Designing a minibinder against DNA polymerase III subunit chi

This site asks a binder to satisfy exposed backbone hydrogen-bonding groups and cover nonpolar patches on a surface studded with arginines. The target is DNA polymerase III subunit chi from a Candidatus Competibacteraceae bacterium.

Target sequence: MPDHKENGRALLACRLADKAYRLGHTVYLFTASEPQAMALDDLLWTFRQDSFVPHERYPIASEDGSPVLIGTAPPVEVNAQVLINCTEALPAGFEHYERIVELVDSKTEVLAKSRERFRQYRDQGFAPETHKL

Starting binder: GEVSNDPEAFTSDDPDAFYIFVLGGAEAFANVGREEPYSPAELANNLRQFEIELAKNEAKLRAFRAAGETEAYEKLLAKYRYLRARYEALRRRQ

Structure prediction before any mutation:
């Protein structure tokens, strides 16, 4: 069972993308860097033996695209239903998504930045709901 | 996990803890920390999507070979062989 803390956020992102896909939703996994996007792309192929989550890097090469997209492009540019924020930034264009999912781990600097984003969403009139996993 | 609207619900008390917070309704993700088995219909869909992806990769492998893109070809071939093996294993269980 993979529980390495440094990889835990990436595995959680894969589980979230899989869950959204199983519910019939399209997903954008917003990442901070091309190496992070690459790592998530690779991990989605392998994170669970019986899963298969169709995905590709944004910008798409095909006319139809995949239900899960991974990239560094600002979310305002990407058309999907669920935004999974794998960065520490407030995602530009988040308000156009049906759902925004933020990942938080217990590292002190991640907690502080995540609380800041929570307050920013709340200050803009949104009502974030927290779950401990 | 329980739903909370409090940013202070994120704590460092448990250094291994993960949290999510969700705009637009969190109920669908409440159980994401637990691995839920796929239904028979979901497994059938996974098999179909495997087949589609394998066919796409076969076409790309042919294109890379024709273009002389040896490094890209070998990288994709390794991934393709892995995915092919997973597909065959899953198919035999169904």
């Amino acid at each position: 069972m993979p529980d390495h803390k440094e990889n835990g956020r990436a595995l959680l992102a894969c589980r979230l993308a899989d869950k959204a896909y199983r519910l019939g939703h399209t997903v954008y996994l917003f990442t901070a860097s091309e190496p992070q996007a690459m790592a998530l792309d690779d991990l989605l192929w392998t994170f669970r033996q019986d899963s298969f989550v169709p995905h590709e890097r944004y910008p798409i090469a095909s006319e139809d695209g995949s239900p899960v997209l991974i990239g560094t492009a600002p979310p305002v540019e990407v058309n999907a239903q669920v935004l999974i924020n794998c960065t520490e930034a407030l995602p530009a264009g988040f308000e156009h998504y049906e759902r925004i999912v933020e990942l938080v781990d217990s590292k002190t600097e991640v907690l502080a930045k995540s609380r800041e984003r929570f307050r920013q969403y709340r200050d803009q009139g949104f009502a974030p709901e927290t779950h401990k996993l | 996990g329980e739903v909370s609207n409090d940013p202070e619900a994120f704590t460092s008390d448990d250094p291994d803890a993960f949290y999510i917070f969700v705009l637009g309704g969190a109920e669908a993700f409440a159980n994401v920390g637990r691995e839920e088995p796929y239904s028979p219909a979901e497994l059938a869909n996974n098999l179909r999507q495997f087949e589609i992806e394998l066919a796409k990769n076969e076409a790309k492998l042919r294109a890379f070979r024709a273009a002389g893109e040896t490094e890209a070809y070998e990288k994709l071939l390794a991934k393709y062989r892995y995915l092919r093996a997973r597909y065959e294993a899953l198919r035999r269980r169904q």

The 94-residue binder lays a strand between two of chi's strands, with loops and a pair of helices covering the surface nearby. All structures and binding effects here are computed, not measured.

The first mutant combines E8F, I20V and F21H, and is predicted to hurt binding. The binder's strand slips by one residue: V20 takes over the backbone bond to target E102, and H21 leaves the pocket by target F118 and Y121. Histidine may be too polar for that pocket. F8 also forfeits the salt bridge to target R115.

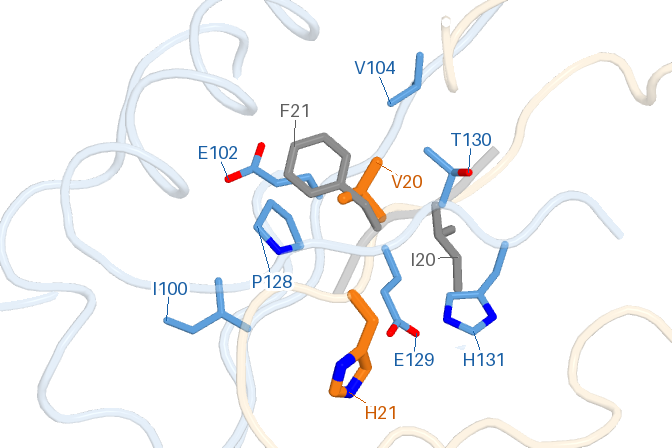
F21H and I20V near target E102, E129 and T130, with old side chains gray, new ones orange and target residues blue. Throughout, dashed lines are the polar contacts of just the one model drawn; the text counts only contacts that most of the models share.

Within the binder, F10W, A26L, F29I and E35M decrease predicted affinity. W10 keeps the phenylalanine's partners, but I29 loses target L16, K19, A20 and V101, and binder S4 loses its bonds to target T130. Either loss could contribute.

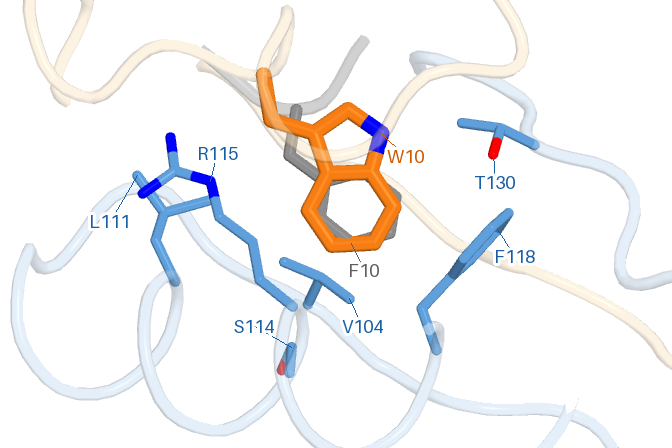
F10W among target V104, L111, R115 and F118.

When F21W, A30V and E42Q enter the starting design, modelled binding weakens. W21 no longer reaches target S114, Y121, P128 or T130, suggesting that the larger ring fits poorly. Neutral Q42 gives up the salt bridge to target R22.

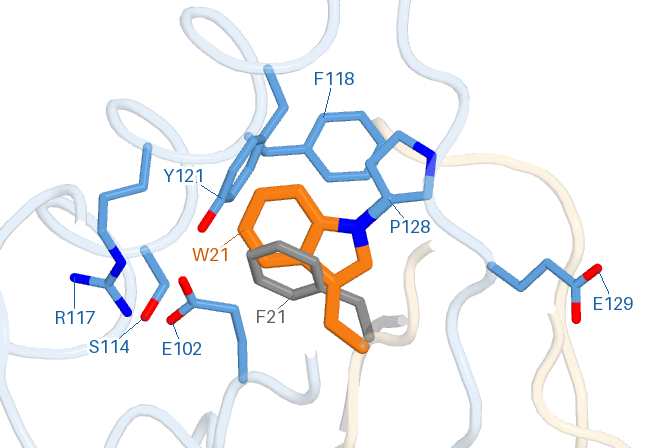
F21W beside target E102, R117, F118 and Y121.

The E2P, F10M and E53F swaps help predicted binding and are carried forward. F53 replaces a carboxylate against target W45 and F52, plausibly a better match for those aromatic rings. M10 retains target V104, R115 and T130 while covering less than phenylalanine did, and P2 remains peripheral.

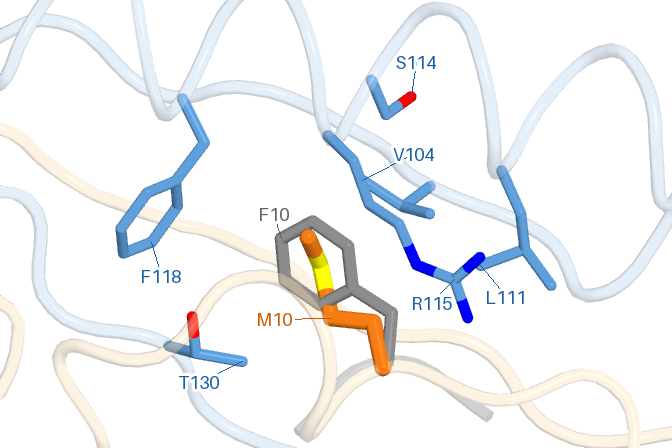
F10M with target V104, R115 and T130.

Together, G25R, F53R and L83F decrease the binder's computed affinity. R25 brings positive charge close to target R99, and R53 puts a charge back against target W45 and F52. Both look unfavorable, although F83 extends its reach to target F52.

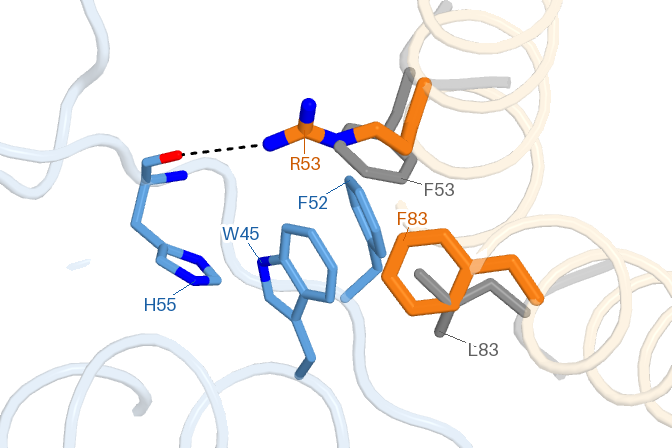
F53R and L83F beside target W45 and F52.

When T11F, A28Y and E36Q enter the best design so far, predicted binding weakens. F11 moves onto the patch that binder M10 uses, and Y28 gains packing around target L23. The cost may lie in lost salt bridges, from binder E8 to target R115 and binder E36 to target K19.

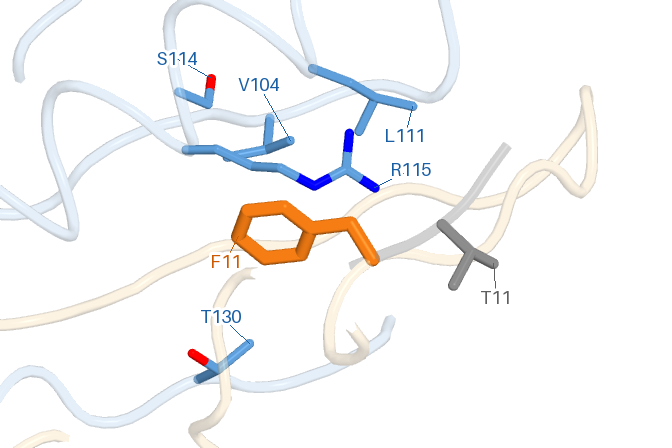
T11F near target V104, L111 and R115.

The mutant with D6R, E35K, E36H and R86A hurts predicted binding badly. Binder R86 hydrogen-bonds to the backbone of target W45, R48, Q49 and S51, which alanine's methyl cannot do. The other swaps strip acidic groups near basic parts of chi, probably compounding the loss.

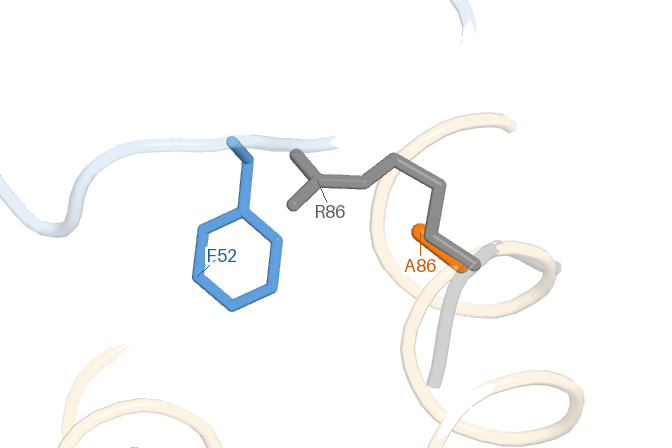
R86A near target F52, with the old binder laid onto the new pose.

I20Q, A26M and E35H scarcely alter predicted affinity and are not kept. Q20 trades packing against target L16 and V101 for a hydrogen bond to target H131 and packing nearby, while M26 replaces a bond to target E129 with packing. These exchanges may roughly cancel.

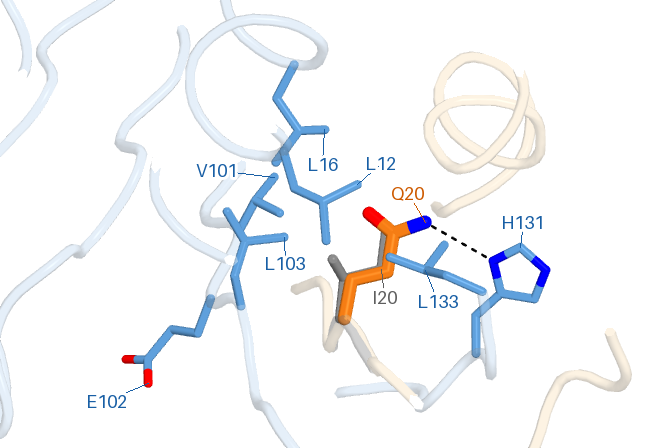
I20Q among target L16, V101, H131 and L133.

With F29I, G33N, L43F and F53Y introduced, modelled binding weakens. Isoleucine again covers less than binder F29, losing target K19, A20 and V101, so this patch seems to prefer a broad ring. N33 loses the backbone bond to target R15, while Y53 keeps its aromatic partners.

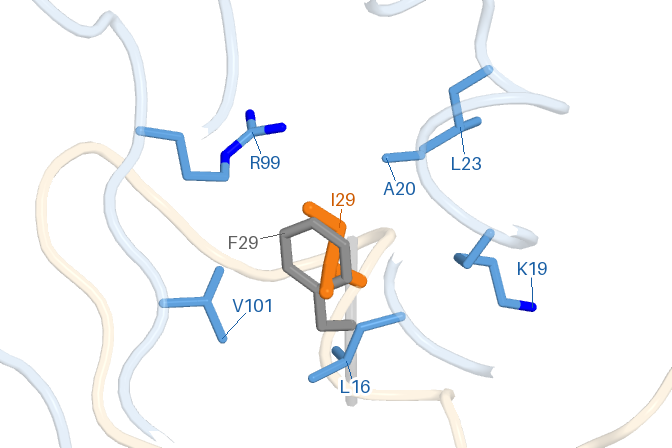
F29I near target L16, K19, A20, R99 and V101.

The A28P and A30V pair helps predicted binding and joins the best design so far. Both alanines only graze chi, whereas P28 rests against target R99 and V30 meets target H131 with packing and a backbone hydrogen bond. Proline may also steady the loop, since V30 made no lasting contact in the earlier mutant without it.

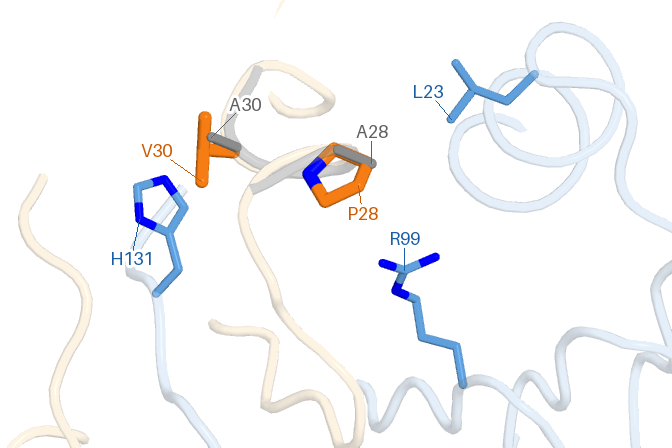
A30V and A28P with target L23, R99 and H131.

Within the binder, R86I and L90W leave computed affinity about the same and are set aside. I86 loses the arginine's hydrogen bonds and touches target T46, while W90 spreads from target D50 onto S51 and F52. The added packing may compensate.

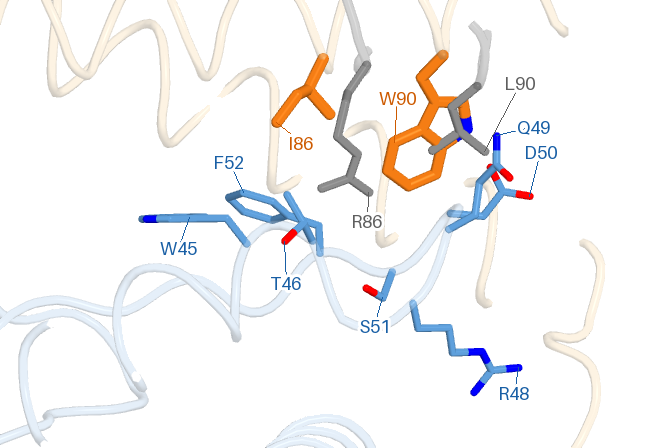
R86I and L90W along target W45, T46 and R48 through F52.

When Y19M, V30L, E36Y and R86I go in, predicted binding weakens. M19, L30 and Y36 keep their predecessors' contacts. I86 again loses the bonds to chi's backbone, now without W90 alongside, which makes it a likely contributor.

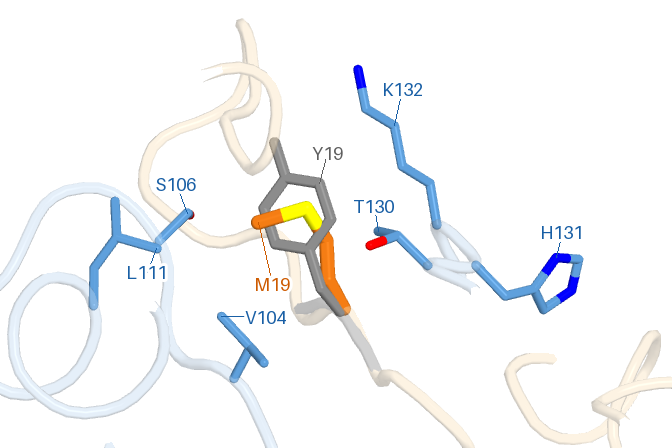
Y19M beside target V104 and K132.

The Y38L and N46S swaps are expected to hurt binding. Binder Y38 hydrogen-bonds to target D18 and lies against R22, R48, D50 and S51, a surface leucine hardly reaches. Serine appears too short to keep the asparagine's bond to the backbone of target D50.

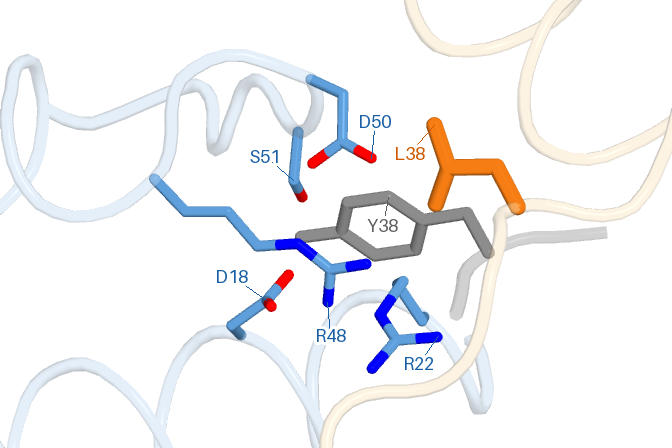
Y38L among target D18, R22, R48 and D50.

F21L, L23I, E58S and L83V increase predicted affinity and are carried forward. L21 and I23 preserve the backbone pairing with target E102 and I100 while touching fewer residues, and binder I20 gains packing against target H131 and L133. V83 stays on target W45, and S58 is off the interface. The strand may settle more comfortably, but the contacts do not clearly explain the gain.

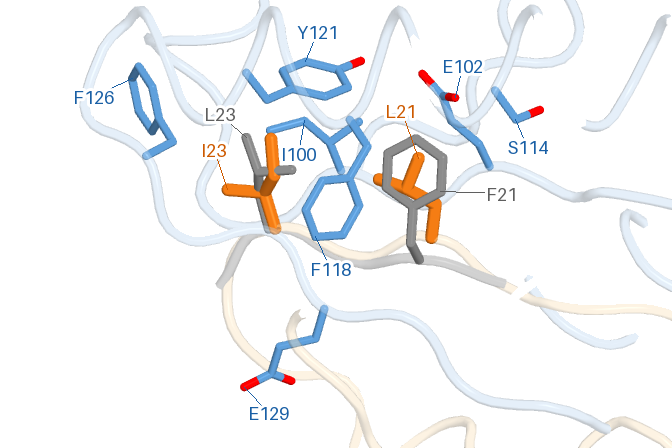
F21L and L23I near target I100, F118, Y121 and F126.

When S12Y and N46T enter the best design so far, modelled binding weakens sharply. T46 abandons the backbone of target D50 and bonds to target Y21 instead, perhaps displacing the binder's helix. Y12 gains packing against target T108 and L111, apparently too little to compensate.

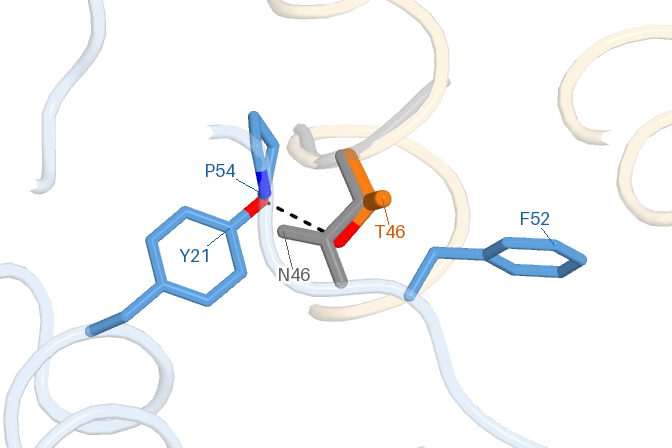
N46T with target Y21, F52 and P54, the old binder laid onto the new pose.

The M10N, L43D and N46T mutant greatly hurts predicted binding. T46 repeats its change of partners, and D43 makes no stable contact. Short, polar N10 loses methionine's hold on target V104, S114 and R115, which suggests this patch needs nonpolar cover.

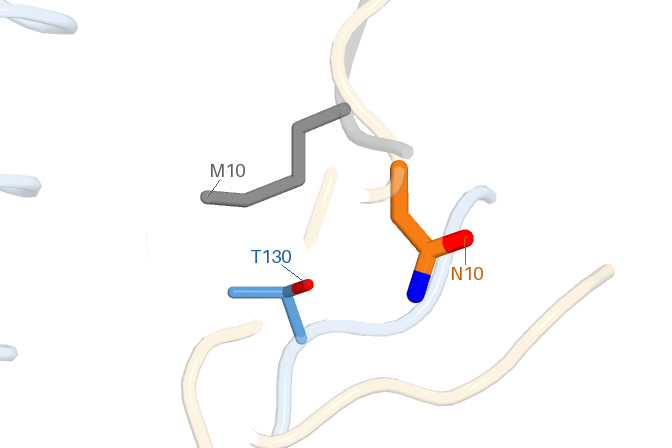
M10N near target T130, with the old binder laid onto the new pose.

G24Q and Y38F decrease the binder's computed affinity. F38 keeps most of the tyrosine's packing but lacks the hydroxyl that bonds to target D18. Q24 moves its backbone bond from target R99 to I100, so either swap could be responsible.

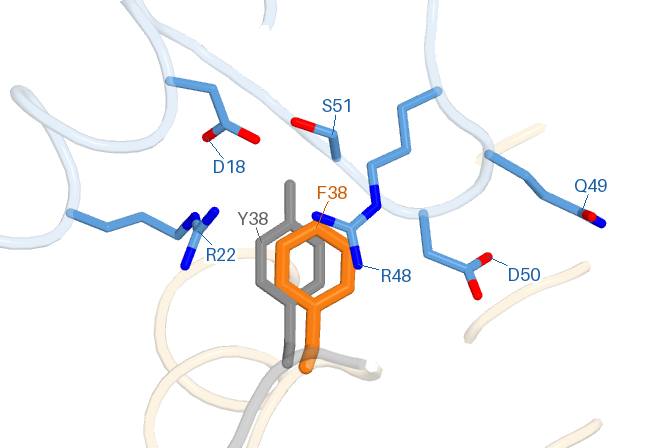
Y38F beside target D18, R22, R48 and D50.

With G1Y, M10Q and A17M introduced, predicted binding is much weaker. The pose shifts: Q10 leaves the methionine's patch, M17 takes the place of binder F18 against target G8, R9 and L12, and Y1 loses the bond to target H131. A polar residue at binder position 10 again looks unsuitable.

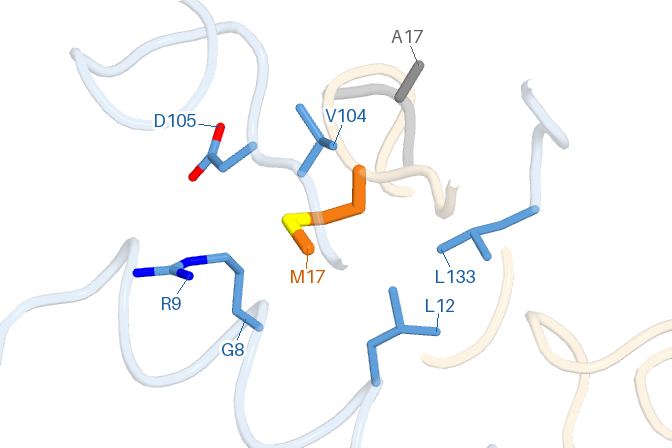
A17M near target G8, R9 and L12, with the old binder laid onto the new pose.

The E8L, G24V and F53L swaps hurt modelled binding severely. L8 cannot form the salt bridges to target R115 and R119, L53 largely disengages from target W45 and F52, and V24 shifts its backbone bond as glutamine did. Each could contribute.

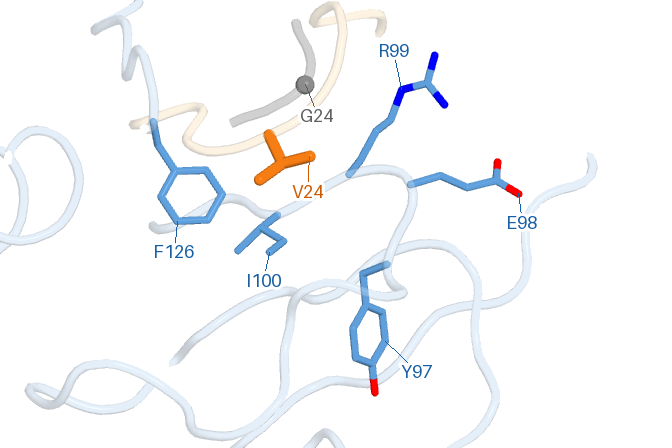
G24V beside target R99, I100 and F126.

The best design overall carries E2P, F10M, F21L, L23I, A28P, A30V, E53F, E58S and L83V. It is predicted to bind far better than the start, with a confidently modelled interface.

Final sequence: GPVSNDPEAMTSDDPDAFYILVIGGAEPFVNVGREEPYSPAELANNLRQFEIFLAKNSAKLRAFRAAGETEAYEKLLAKYRYVRARYEALRRRQ

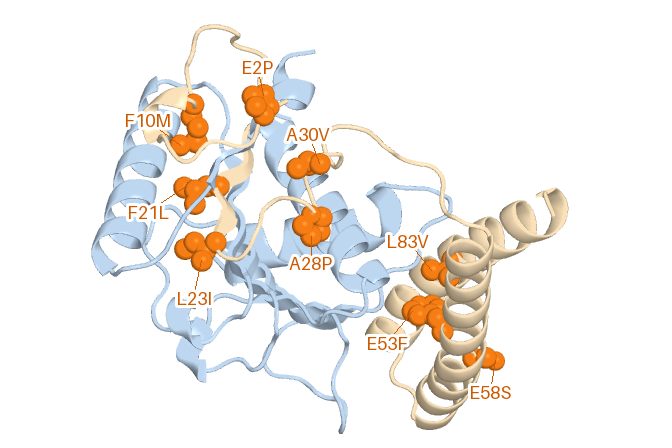
The final complex, with the target pale blue, the binder pale orange and side chains that differ from the start as orange spheres.

Because the swaps always come in groups, preferences at single positions are inferences. The predictions favor a binder strand that stays in register from residues 19 to 23, with moderate aliphatic side chains at 21 and 23 facing target F118, Y121 and F126. In the binder's loops, they favor an acid at 8 near target R115, methionine at 10, glycine at 24 and 25, and phenylalanine at 29 between proline and valine. Toward the helices, they favor binder Y38 bonding to target D18, binder N46 and R86 bonding to chi's backbone, and binder F53 against target W45 and F52.

They disfavor polar amides at binder position 10, histidine or tryptophan at 21, isoleucine at 29, serine or threonine at 46, charge at 53, and positive charge beside target R99. Giving up binder R86 appears tolerable only when new packing, such as that of W90, comes with it.